# Changes to an antibody Fv against a Paenibacillus PemK/MazF family toxin

The target was a type II toxin-antitoxin system PemK/MazF family toxin from Paenibacillus.

Target sequence: MTNSTRTFKRGSVWIAEIVYRDDVSKSKKRPVVVLMEDNQDEDLLIAPITSSYMRNHWDINLLDWKLAGLVFPSYVRTSKLSSVHYERLKHEIGILTDEDLQAVLNACRSLFL

Starting Fv, numbered sequentially along each chain (H: heavy, L: light; unprefixed residues are the target's): VH: DVQLQESGPSLVKPSQTLSLTCSVTGDSVSSNYWSWIRKFPGNRLEYMGYVAYYGDTYYNPSLKSRISITRDTSKNQYYLDLNSVTTEDTATYYCANHINFYWGQGTLVTVSA VL: DIVLTQSPATLSVTPGNSVSLSCRASQSVNKVLHWYQQKSHESPRLLIKYADELQSGIPSRFRGRGRGTRFRLSINSVETEDFGMYFCQQLQQNPLTFGGGTKLEIK

Modelled complex:
């Protein structure tokens, strides 16, 4: 029996290893939120979390960032969605509250409207 | 134990760039959040900004056009550059980390002709 | 910006007496407020994090309380080593801001 079958709960916050867009030989670790799990391809749809500036209205301010396992006021950058293999997620640090998750999901829906 | 030590010039002329180094031992600048804070004459503290372990920076809007915070992971150091200084930038400058709340001893920088 | 107003600006106390320091935020910071002590010629030292969590190594005579916009730092039976500056800091919203400080001095 293996422990390879794990679920990545929607709204869970993880430290992920993300490769640079312009240099795939380089990577960085950063917080991300899981938005969807594609079990068939072992892929996750994620959005990055930053404590930097809110750039536009697609950046969603997390009301309960401390409960999500973060250490600064933080935003989810919903316009920066990406699909990554689950092995890129290194460890879970928290989960969004239902209120914050709904705000993030609403922003994601509005990207296509 | 984590230790932070500021170094750099104690006197800078107006219009020049103030450049300080924070040397870190006992922790990695590739983890944590690495901040600069200054204390003006009269005991007013100002949070200047930070660099996060994932590379994003935050700068206080009052300083945004003048401030840069960078790091060198091979030397385990991070840096403050403050451009176009005036006498109003005379202060004691501290480096600090966020998660552990360690502060350096502080370095007084005087801006004078 | 969230403005933190500390009062009083100076508090004179005889050692052995108890004091309470105030920090008021211009808008809610929930419980995301820290208290620091800074003695002459020293770096700030964290005393209380998240309004009421005593930092490791800090004497239990220090106690924090509050939520929202009103916060207090209490020191029971002030000792001579407690004299110095006290600052509150909010971390609920960028930019992170500090209060103007309270000087605790011997009466």
């Amino acid at each position: 029996m293996t422990n390879s079958t794990r679920t990545f709960k929607r709204g869970s916050v993880w430290i992920a290893e993300i490769v640079y867009r312009d240099d795939v030989s380089k990577s960085k670790k950063r917080p991300v939120v899981v938005l969807m799990e594609d079990n068939q391809d072992e892929d996750l749809l994620i959005a990055p979390i930053t404590s930097s500036y809110m750039r536009n209205h697609w950046d969603i301010n997390l009301l309960d960032w401390k409960l999500a396992g973060l250490v600064f006021p933080s935003y989810v950058r919903t316009s920066k969605l990406s699909s990554v293999h689950y092995e890129r997620l290194k460890h879970e640090i928290g989960i969004l509250t239902d209120e914050d998750l709904q705000a993030v999901l609403n922003a994601c829906r509005s990207l296509f409207l | 134990d984590v230790q932070l030590q500021e170094s750099g010039p104690s006197l800078v002329k107006p219009s020049q760039t103030l450049s300080l180094t924070c040397s870190v031992t006992g922790d990695s600048v590739s983890s944590n959040y690495w901040s600069w804070i200054r204390k003006f004459p009269g005991n007013r503290l100002e949070y200047m900004g930070y660099v996060a372990y994932y590379g994003d920076t935050y700068y206080n809007p009052s300083l945004k056009s003048r401030i840069s915070i960078t790091r060198d992971t091979s030397k385990n150091q991070y840096y403050l550059d403050l451009n176009s200084v005036t006498t109003e930038d005379t202060a004691t400058y501290y480096c600090a980390n966020h998660i552990n709340f360690y502060w350096g001893q502080g370095t007084l920088v005087t801006v004078s002709a | 910006d969230i403005v933190l107003t500390q009062s009083p600006a100076t508090l004179s106390v005889t050692p052995g007496n108890s004091v309470s320091l105030s920090c008021r935020a211009s808008q809610s910071v929930n419980k995301v407020l820290h208290w620091y002590q800074q003695k002459s010629h020293e770096s700030p030292r964290l005393l209380i994090k998240y309004a009421d969590e005593l930092q490791s190594g800090i004497p239990s005579r220090f106690r924090g309380r509050g939520r929202g916009t009103r916060f207090r730092l209490s020191i029971n039976s002030v000792e001579t080593e407690d004299f110095g500056m006290y600052f509150c800091q909010q971390l609920q919203q960028n930019p992170l801001t500090f209060g103007g400080g309270t000087k605790l001095e011997i009466k």

All structures and binding effects described here were computed, and none was measured.

Trial 1. H:Y54E + H:H98Y + L:L91I ranked far worse than the starting design. H:Y54, in CDR-H2, had lain against R30, P31 and T50 and hydrogen-bonded to S51. H:H98, in CDR-H3, had contacted V71 and F72, while L:L91, in CDR-L3, only grazed W65 and P73. The variant could not be placed reliably on the target. Glutamate might have paired with R30, but probably could not replace the ring's broad contact.

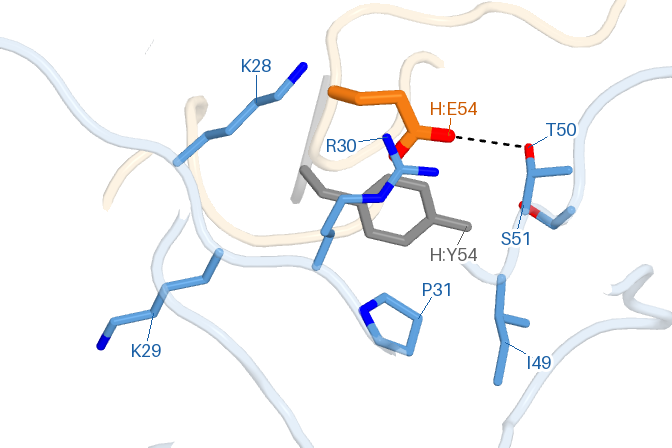
H:Y54E beside R30, P31, T50 and S51, with the old side chain gray, the new one orange and target residues blue. In every panel, a dashed line is a polar contact in that particular model; a bond that most other predictions lack is treated as absent in the text.

Trial 2. With H:Y59L + H:H98D + L:N94V, predicted binding was much weaker, and no dependable complex emerged. The backbone of H:Y59 (CDR-H2) had hydrogen-bonded to Y53, and L:N94 (CDR-L3) to the S51 backbone. Valine lacks asparagine's hydrogen-bonding amide, and aspartate at H:98 would bring a charge up to the nonpolar V71 and F72. Either could have been costly.

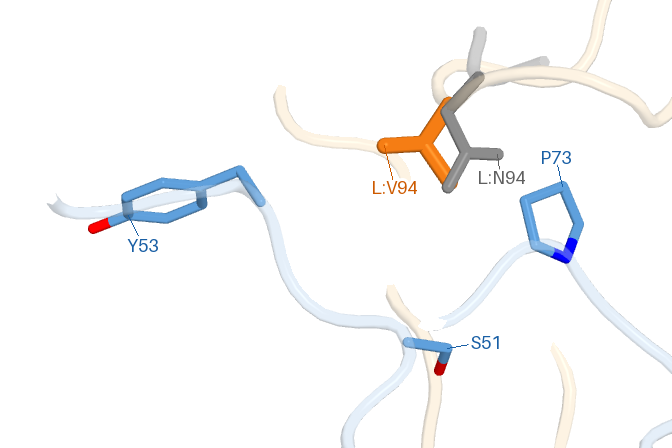
L:N94V near S51, Y53 and P73.

Trial 3. H:Y59M + L:V32H left predicted binding essentially unchanged. Histidine at L:32, in CDR-L1, rested against the helical W65 as valine had, whereas H:M59 made no persistent contact in place of the bond to Y53. Elsewhere, L:N30 gained a hydrogen bond to the L63 backbone, L:Y50 and the L:L91 backbone reached W65, and H:Y54 left T50. Gains and losses may have cancelled, and the starting sequence remained the working design.

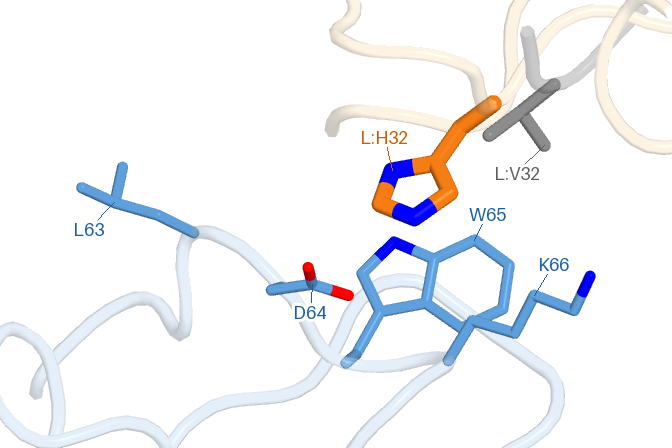
L:V32H with L63, D64, W65 and K66.

Trial 4. H:Y33R + H:Y53M + L:L96F was predicted to be very harmful. H:Y33 (CDR-H1) and L:L96 (CDR-L3) had shared the target's V71–F72–P73 loop, both touching F72, and H:Y53 (CDR-H2) had leaned on K29. The variant's binding mode was unresolved. Arginine is a poor chemical match for that nonpolar loop, and phenylalanine may have crowded it.

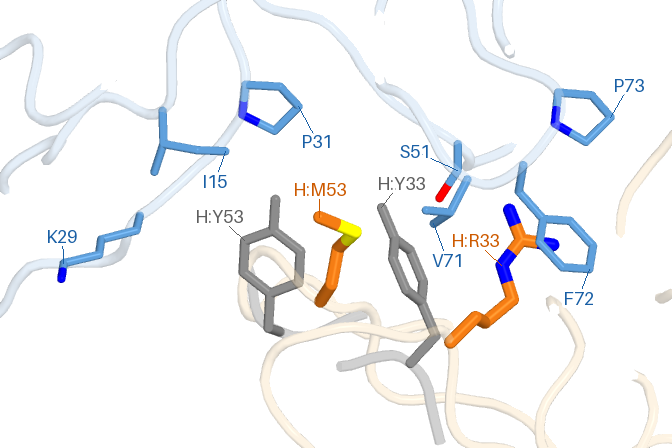
H:Y33R + H:Y53M with K29, P31, V71 and F72.

Trial 5. Predicted binding fell sharply with H:Y54V + L:L91I + L:L96Y, which gave no trustworthy placement. Valine is probably too short to cover R30, P31 and T50, and it has no hydroxyl to offer S51. Tyrosine also added bulk and polarity where L:L96 had met F72 and P73. L:L91I recurred from trial 1, again with companions that obscured its own effect.

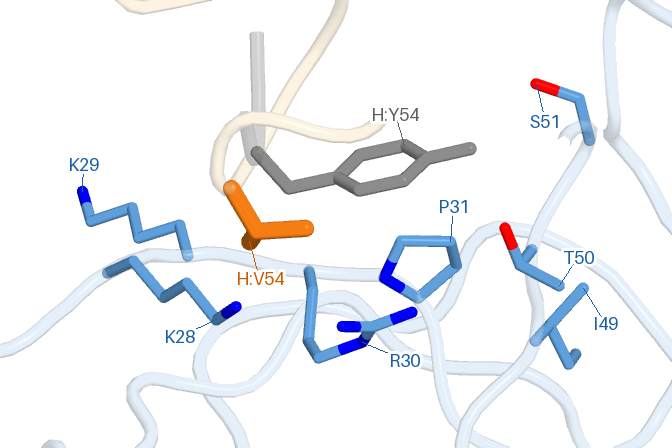
H:Y54V overlaid on the earlier design's pose, near R30, P31, T50 and S51.

Trial 6. H:Y50L + H:D56Y + L:N94S ranked far below the working design. In CDR-H2, H:Y50 had contacted F72 and hydrogen-bonded to S51, while H:D56 had formed a salt bridge with R30 and a hydrogen bond with T50. The changes removed a ring and a negative charge, and shortened the side chain that reached the S51 backbone from L:94. No reliable complex remained to show which mattered most.

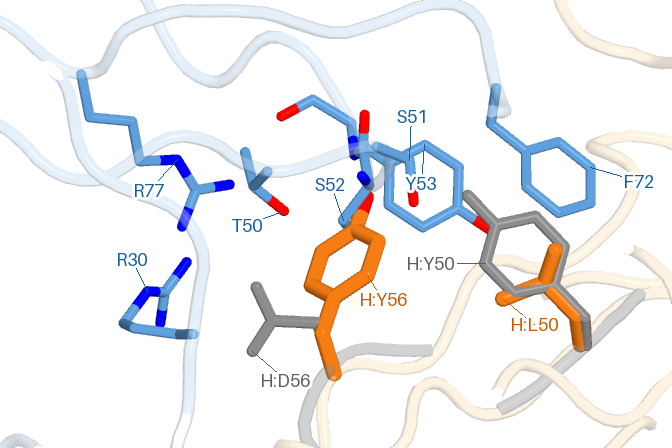
H:Y50L + H:D56Y overlaid on the earlier design's pose, with R30, T50, S51 and F72.

Trial 7. For H:Y33Q + H:I99T, predicted binding was greatly reduced and the Fv's position uncertain. H:I99, in CDR-H3, had only brushed V71, whereas H:Y33 had covered both V71 and F72. Both replacements put smaller, more polar groups beside a hydrophobic patch. Losing the aromatic ring seems the likelier cause, though it was not tested alone.

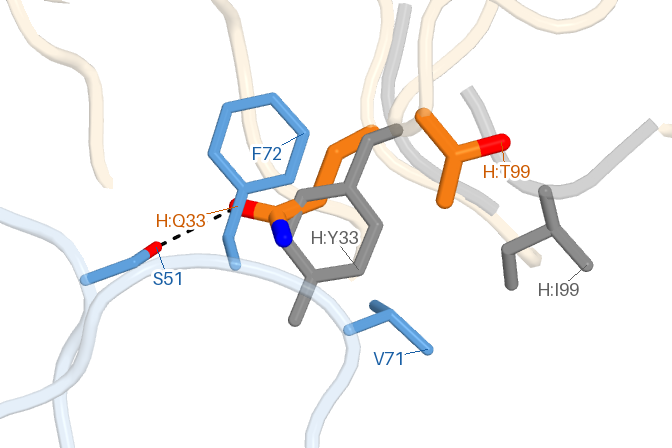
H:Y33Q + H:I99T near S51, V71 and F72.

Trial 8. H:Y53E + H:Y58R made predicted binding far weaker. These CDR-H2 tyrosines had rested against K29 and Y53, respectively. Glutamate near lysine and arginine near an aromatic ring can both be favorable, but no credible arrangement with the target was found. Flexible charged side chains may have been poor substitutes for flat rings here.

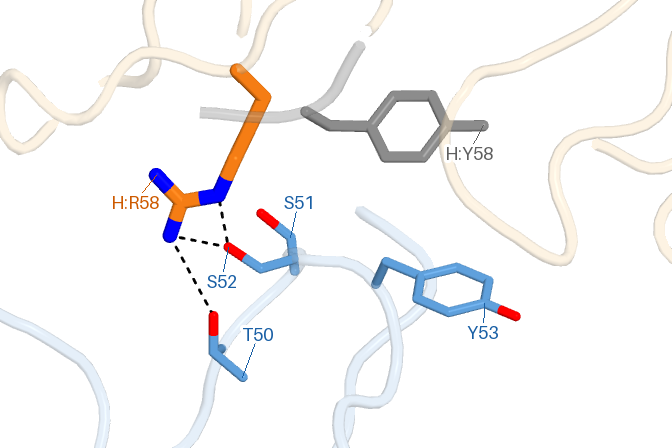
H:Y58R beside S51, S52 and Y53.

Trial 9. H:Y58I + L:Y50R also ranked far worse, with no well-defined complex. Isoleucine kept hydrophobic character at H:58 but gave up the aromatic face that had met Y53. In CDR-L2, L:Y50 had lain against K66, so arginine there would set one positive charge near another, a plausible additional penalty.

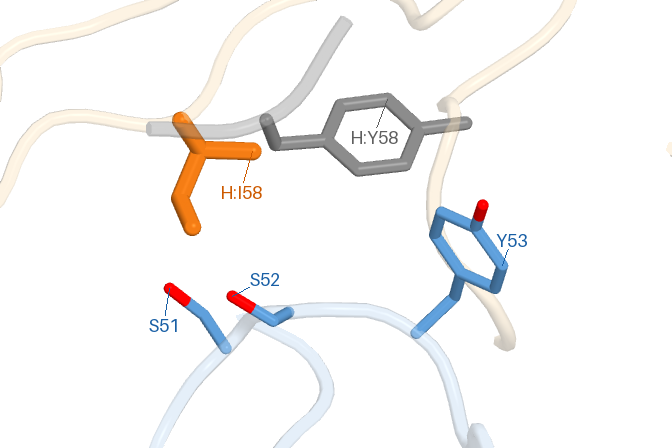
H:Y58I with S51, S52 and Y53.

Trial 10. A large loss of predicted binding followed L:Y50I + L:L96G. The first change removed the ring beside K66, and the second deleted the side chain that had touched F72 and P73. The variant could not be positioned with confidence. Glycine may have left a cavity at the target loop or loosened CDR-L3.

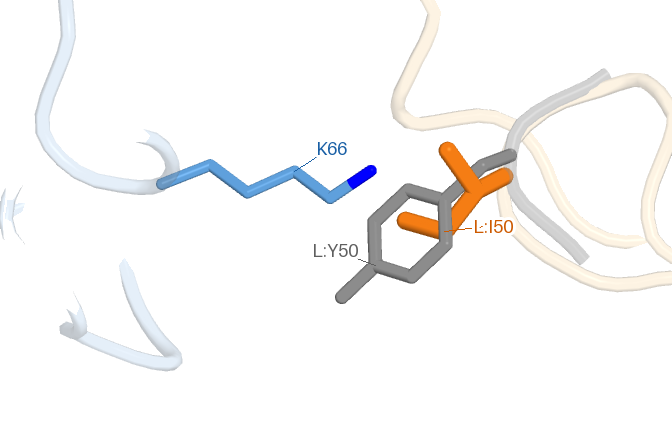
L:Y50I overlaid on the earlier design's pose, next to K66.

Trial 11. H:H98Y + L:Y50W + L:L96I was predicted to be strongly harmful, and its binding geometry was undetermined. Tryptophan kept an aromatic surface for K66, and isoleucine kept leucine's size for F72 and P73, although with different branching. Tyrosine, which had also appeared in trial 1, may have been too long to reproduce the hydrogen bond from H:H98 to the V71 backbone. The earlier contacts do not single out a cause.

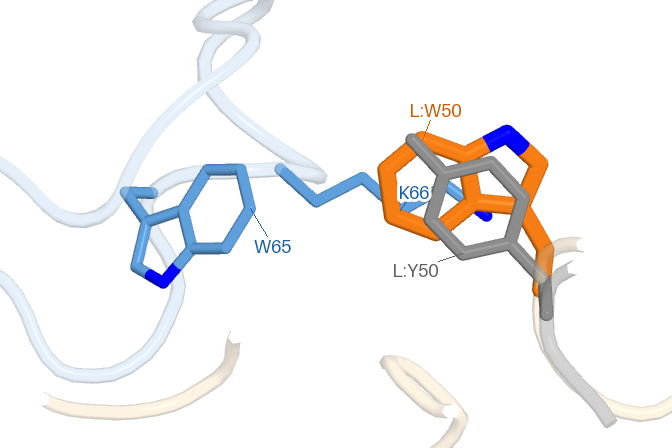
L:Y50W beside W65 and K66.

Trial 12. H:Y50F + H:Y58W + H:I99P ranked better and became the working design. H:F50 gave up the hydrogen bonds to S51 but stayed against S51 and F72, while H:Y33 gained a hydrogen bond and close contact with S51. The larger H:W58 covered S52 as well as Y53, and H:P99 sat against V71, which isoleucine had scarcely reached. H:Y53 also picked up P31. Broader packing probably explains the gain, though no one change can be credited. The hydroxyl at H:50 was dispensable in this combination, perhaps because H:Y33 took over its role.

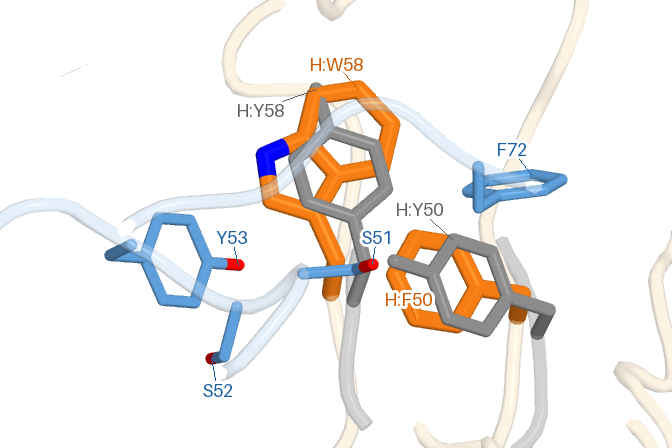
H:Y50F + H:Y58W with S51, S52, Y53 and F72.

Trial 13. Against the new working design, H:Y33T + H:D56S + L:L96Y ranked far worse and yielded no reliable placement. Threonine was probably too short to bridge S51, V71 and F72 as H:Y33 now did. Serine could not keep the salt bridge from H:56 to R30, and tyrosine at L:96 again put a bulky group beside F72.

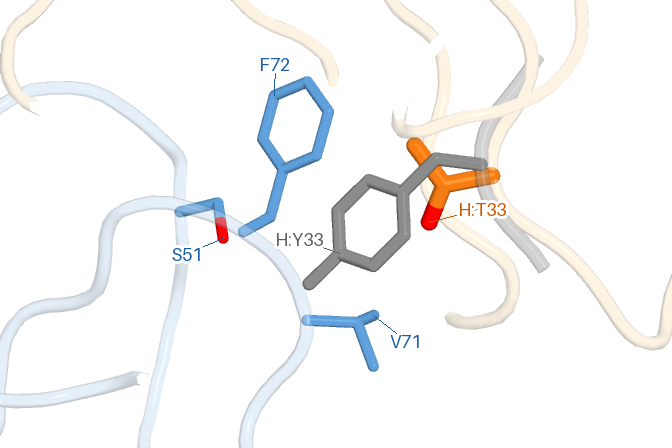
H:Y33T overlaid on the earlier design's pose, near S51, V71 and F72.

Trial 14. Predicted binding was reduced by H:Y33N + H:Y59F. H:N33 retained V71 but lost S51 and F72, and H:F59 did not maintain the backbone bond to Y53. The Fv shifted on the target: H:Y54 left R30 and T50 and reached I15, H:Y53 lost P31, and H:Y47 and H:W58 gained F72 and S51, respectively. Since a change at H:59 had been tolerated in trial 3, the smaller side chain at H:33 was the more likely cause.

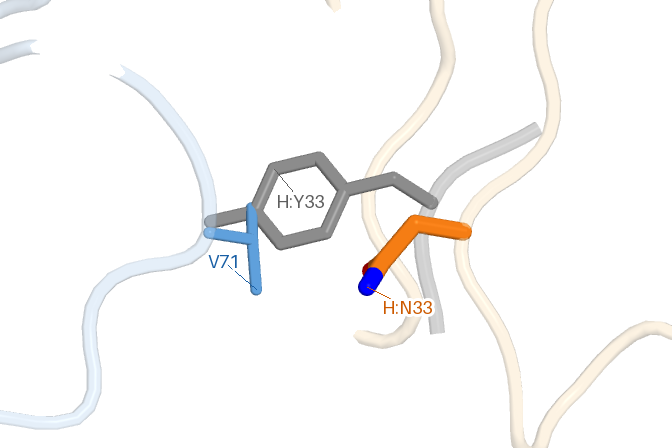
H:Y33N near V71, with the old binder overlaid on the new pose.

Trial 15. With H:D56S + L:N30Q + L:L91G, predicted binding was much weaker. L:N30, in CDR-L1, had been in only marginal contact with L63 and D64, while L:L91 now lay against W65, F72 and P73. Glycine removed that hydrophobic side chain, and serine again removed the charge partner of R30. The complex was too uncertain to distinguish these losses.

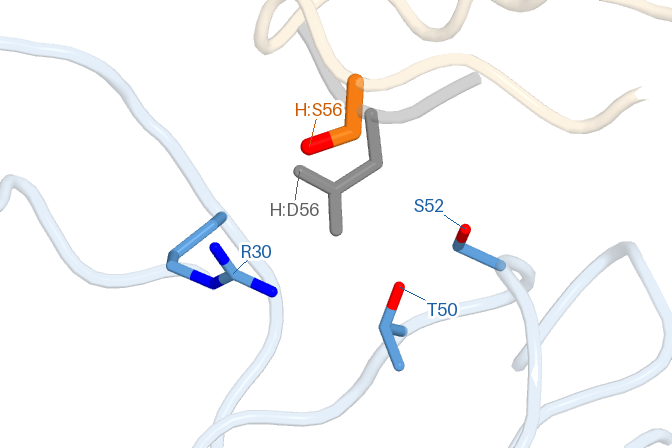
H:D56S overlaid on the earlier design's pose, with R30, T50 and S52.

Trial 16. L:V32I + L:L91G improved predicted binding, and both changes entered the working design. Isoleucine, one carbon larger than valine, kept W65 and extended to K66. L:G91 only skimmed W65 and P73, so its direct contacts do not explain the gain. It may have given CDR-L3 room to settle, or simply been tolerated. Its presence here points to H:D56S as the likelier problem in trial 15, although L:N30Q cannot be excluded.

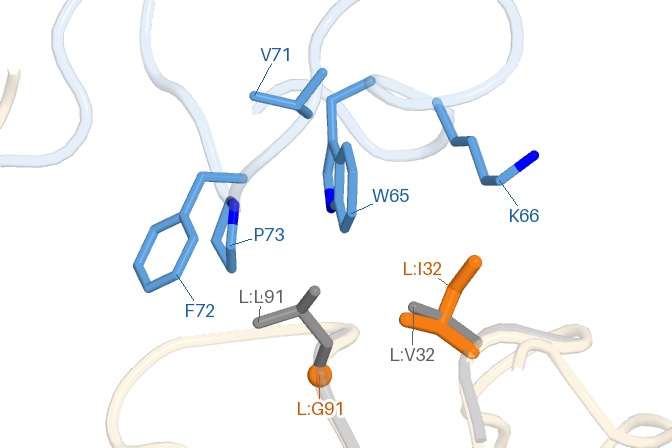
L:L91G + L:V32I with W65, K66, V71, F72 and P73.

Trial 17. H:Y33H + H:F50L ranked far worse than the working design, leaving the Fv without a dependable position. Both original rings had contacted S51 and F72. Histidine is aromatic but shorter than tyrosine, and may not have spanned S51, V71 and F72. Leucine, as in trial 6, lacked the flat face shared by tyrosine and phenylalanine at H:50.

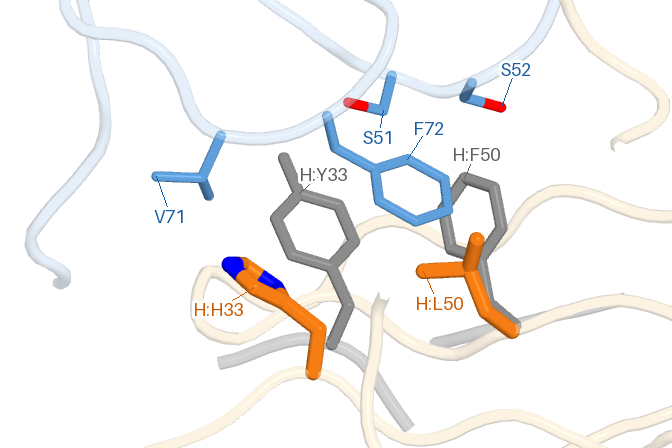
H:Y33H + H:F50L overlaid on the earlier design's pose, near S51, V71 and F72.

Trial 18. H:F50I + H:Y54F + H:P99V was predicted to be very harmful, and no convincing complex formed. Isoleucine removed the ring beside S51 and F72, and valine replaced the rigid proline against V71. Phenylalanine at H:54 could in principle still cover R30, P31 and T50, but lacked the hydroxyl to bond with the S51 backbone. Whether that hydroxyl was needed remained open.

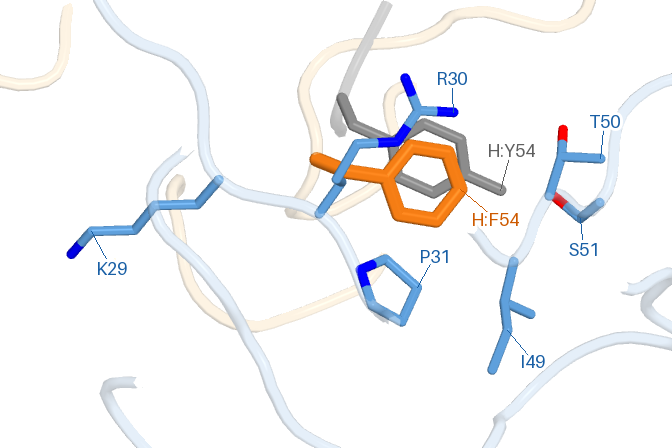
H:Y54F with R30, P31, T50 and S51.

The best design came from trial 16 and carried H:Y50F + H:Y58W + H:I99P + L:V32I + L:L91G. It ranked far better than the starting design, and its predicted interface was of moderate confidence.

Final sequence: VH: DVQLQESGPSLVKPSQTLSLTCSVTGDSVSSNYWSWIRKFPGNRLEYMGFVAYYGDTWYNPSLKSRISITRDTSKNQYYLDLNSVTTEDTATYYCANHPNFYWGQGTLVTVSA VL: DIVLTQSPATLSVTPGNSVSLSCRASQSVNKILHWYQQKSHESPRLLIKYADELQSGIPSRFRGRGRGTRFRLSINSVETEDFGMYFCQQGQQNPLTFGGGTKLEIK

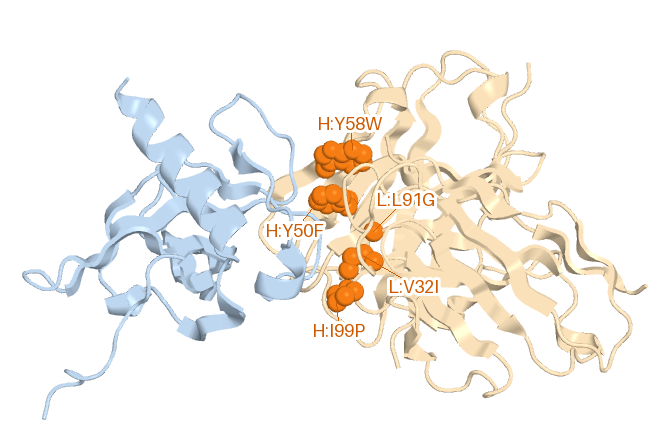
The whole final complex, with the target pale blue, the binder pale orange and side chains that differ from the start as orange spheres.

Because every trial combined changes, the requirements of individual positions are inferences. The predictions favor an aromatic core around S51 and F72, with tyrosine at H:33 and a six-membered ring at H:50, where phenylalanine suffices. H:H98, H:P99 and L:L96 complete the cover of V71 and F72. Along R30, P31 and T50, they favor tyrosine at H:54 and aspartate at H:56 to pair with R30, with H:Y53 alongside. S52 and Y53 suit a broad ring such as H:W58, supported by backbone hydrogen bonds from H:T57 and H:Y59.

On the light chain, the predictions favor isoleucine at L:32 against W65 and K66, paired with glycine at L:91, as well as tyrosine at L:50 beside K66 and asparagine at L:94 for the S51 backbone. L:Q92 added hydrogen bonds to L63 and W65 in the final model. The changes to avoid are shorter or charged residues at H:33, non-aromatic residues at H:50, H:54 or H:58, and loss of the charge at H:56. Every variant that replaced H:H98, L:Y50, L:N94 or L:L96 also ranked far worse. Overall, the predictions favor modestly extending existing packing while preserving the aromatic core and the salt bridge to R30.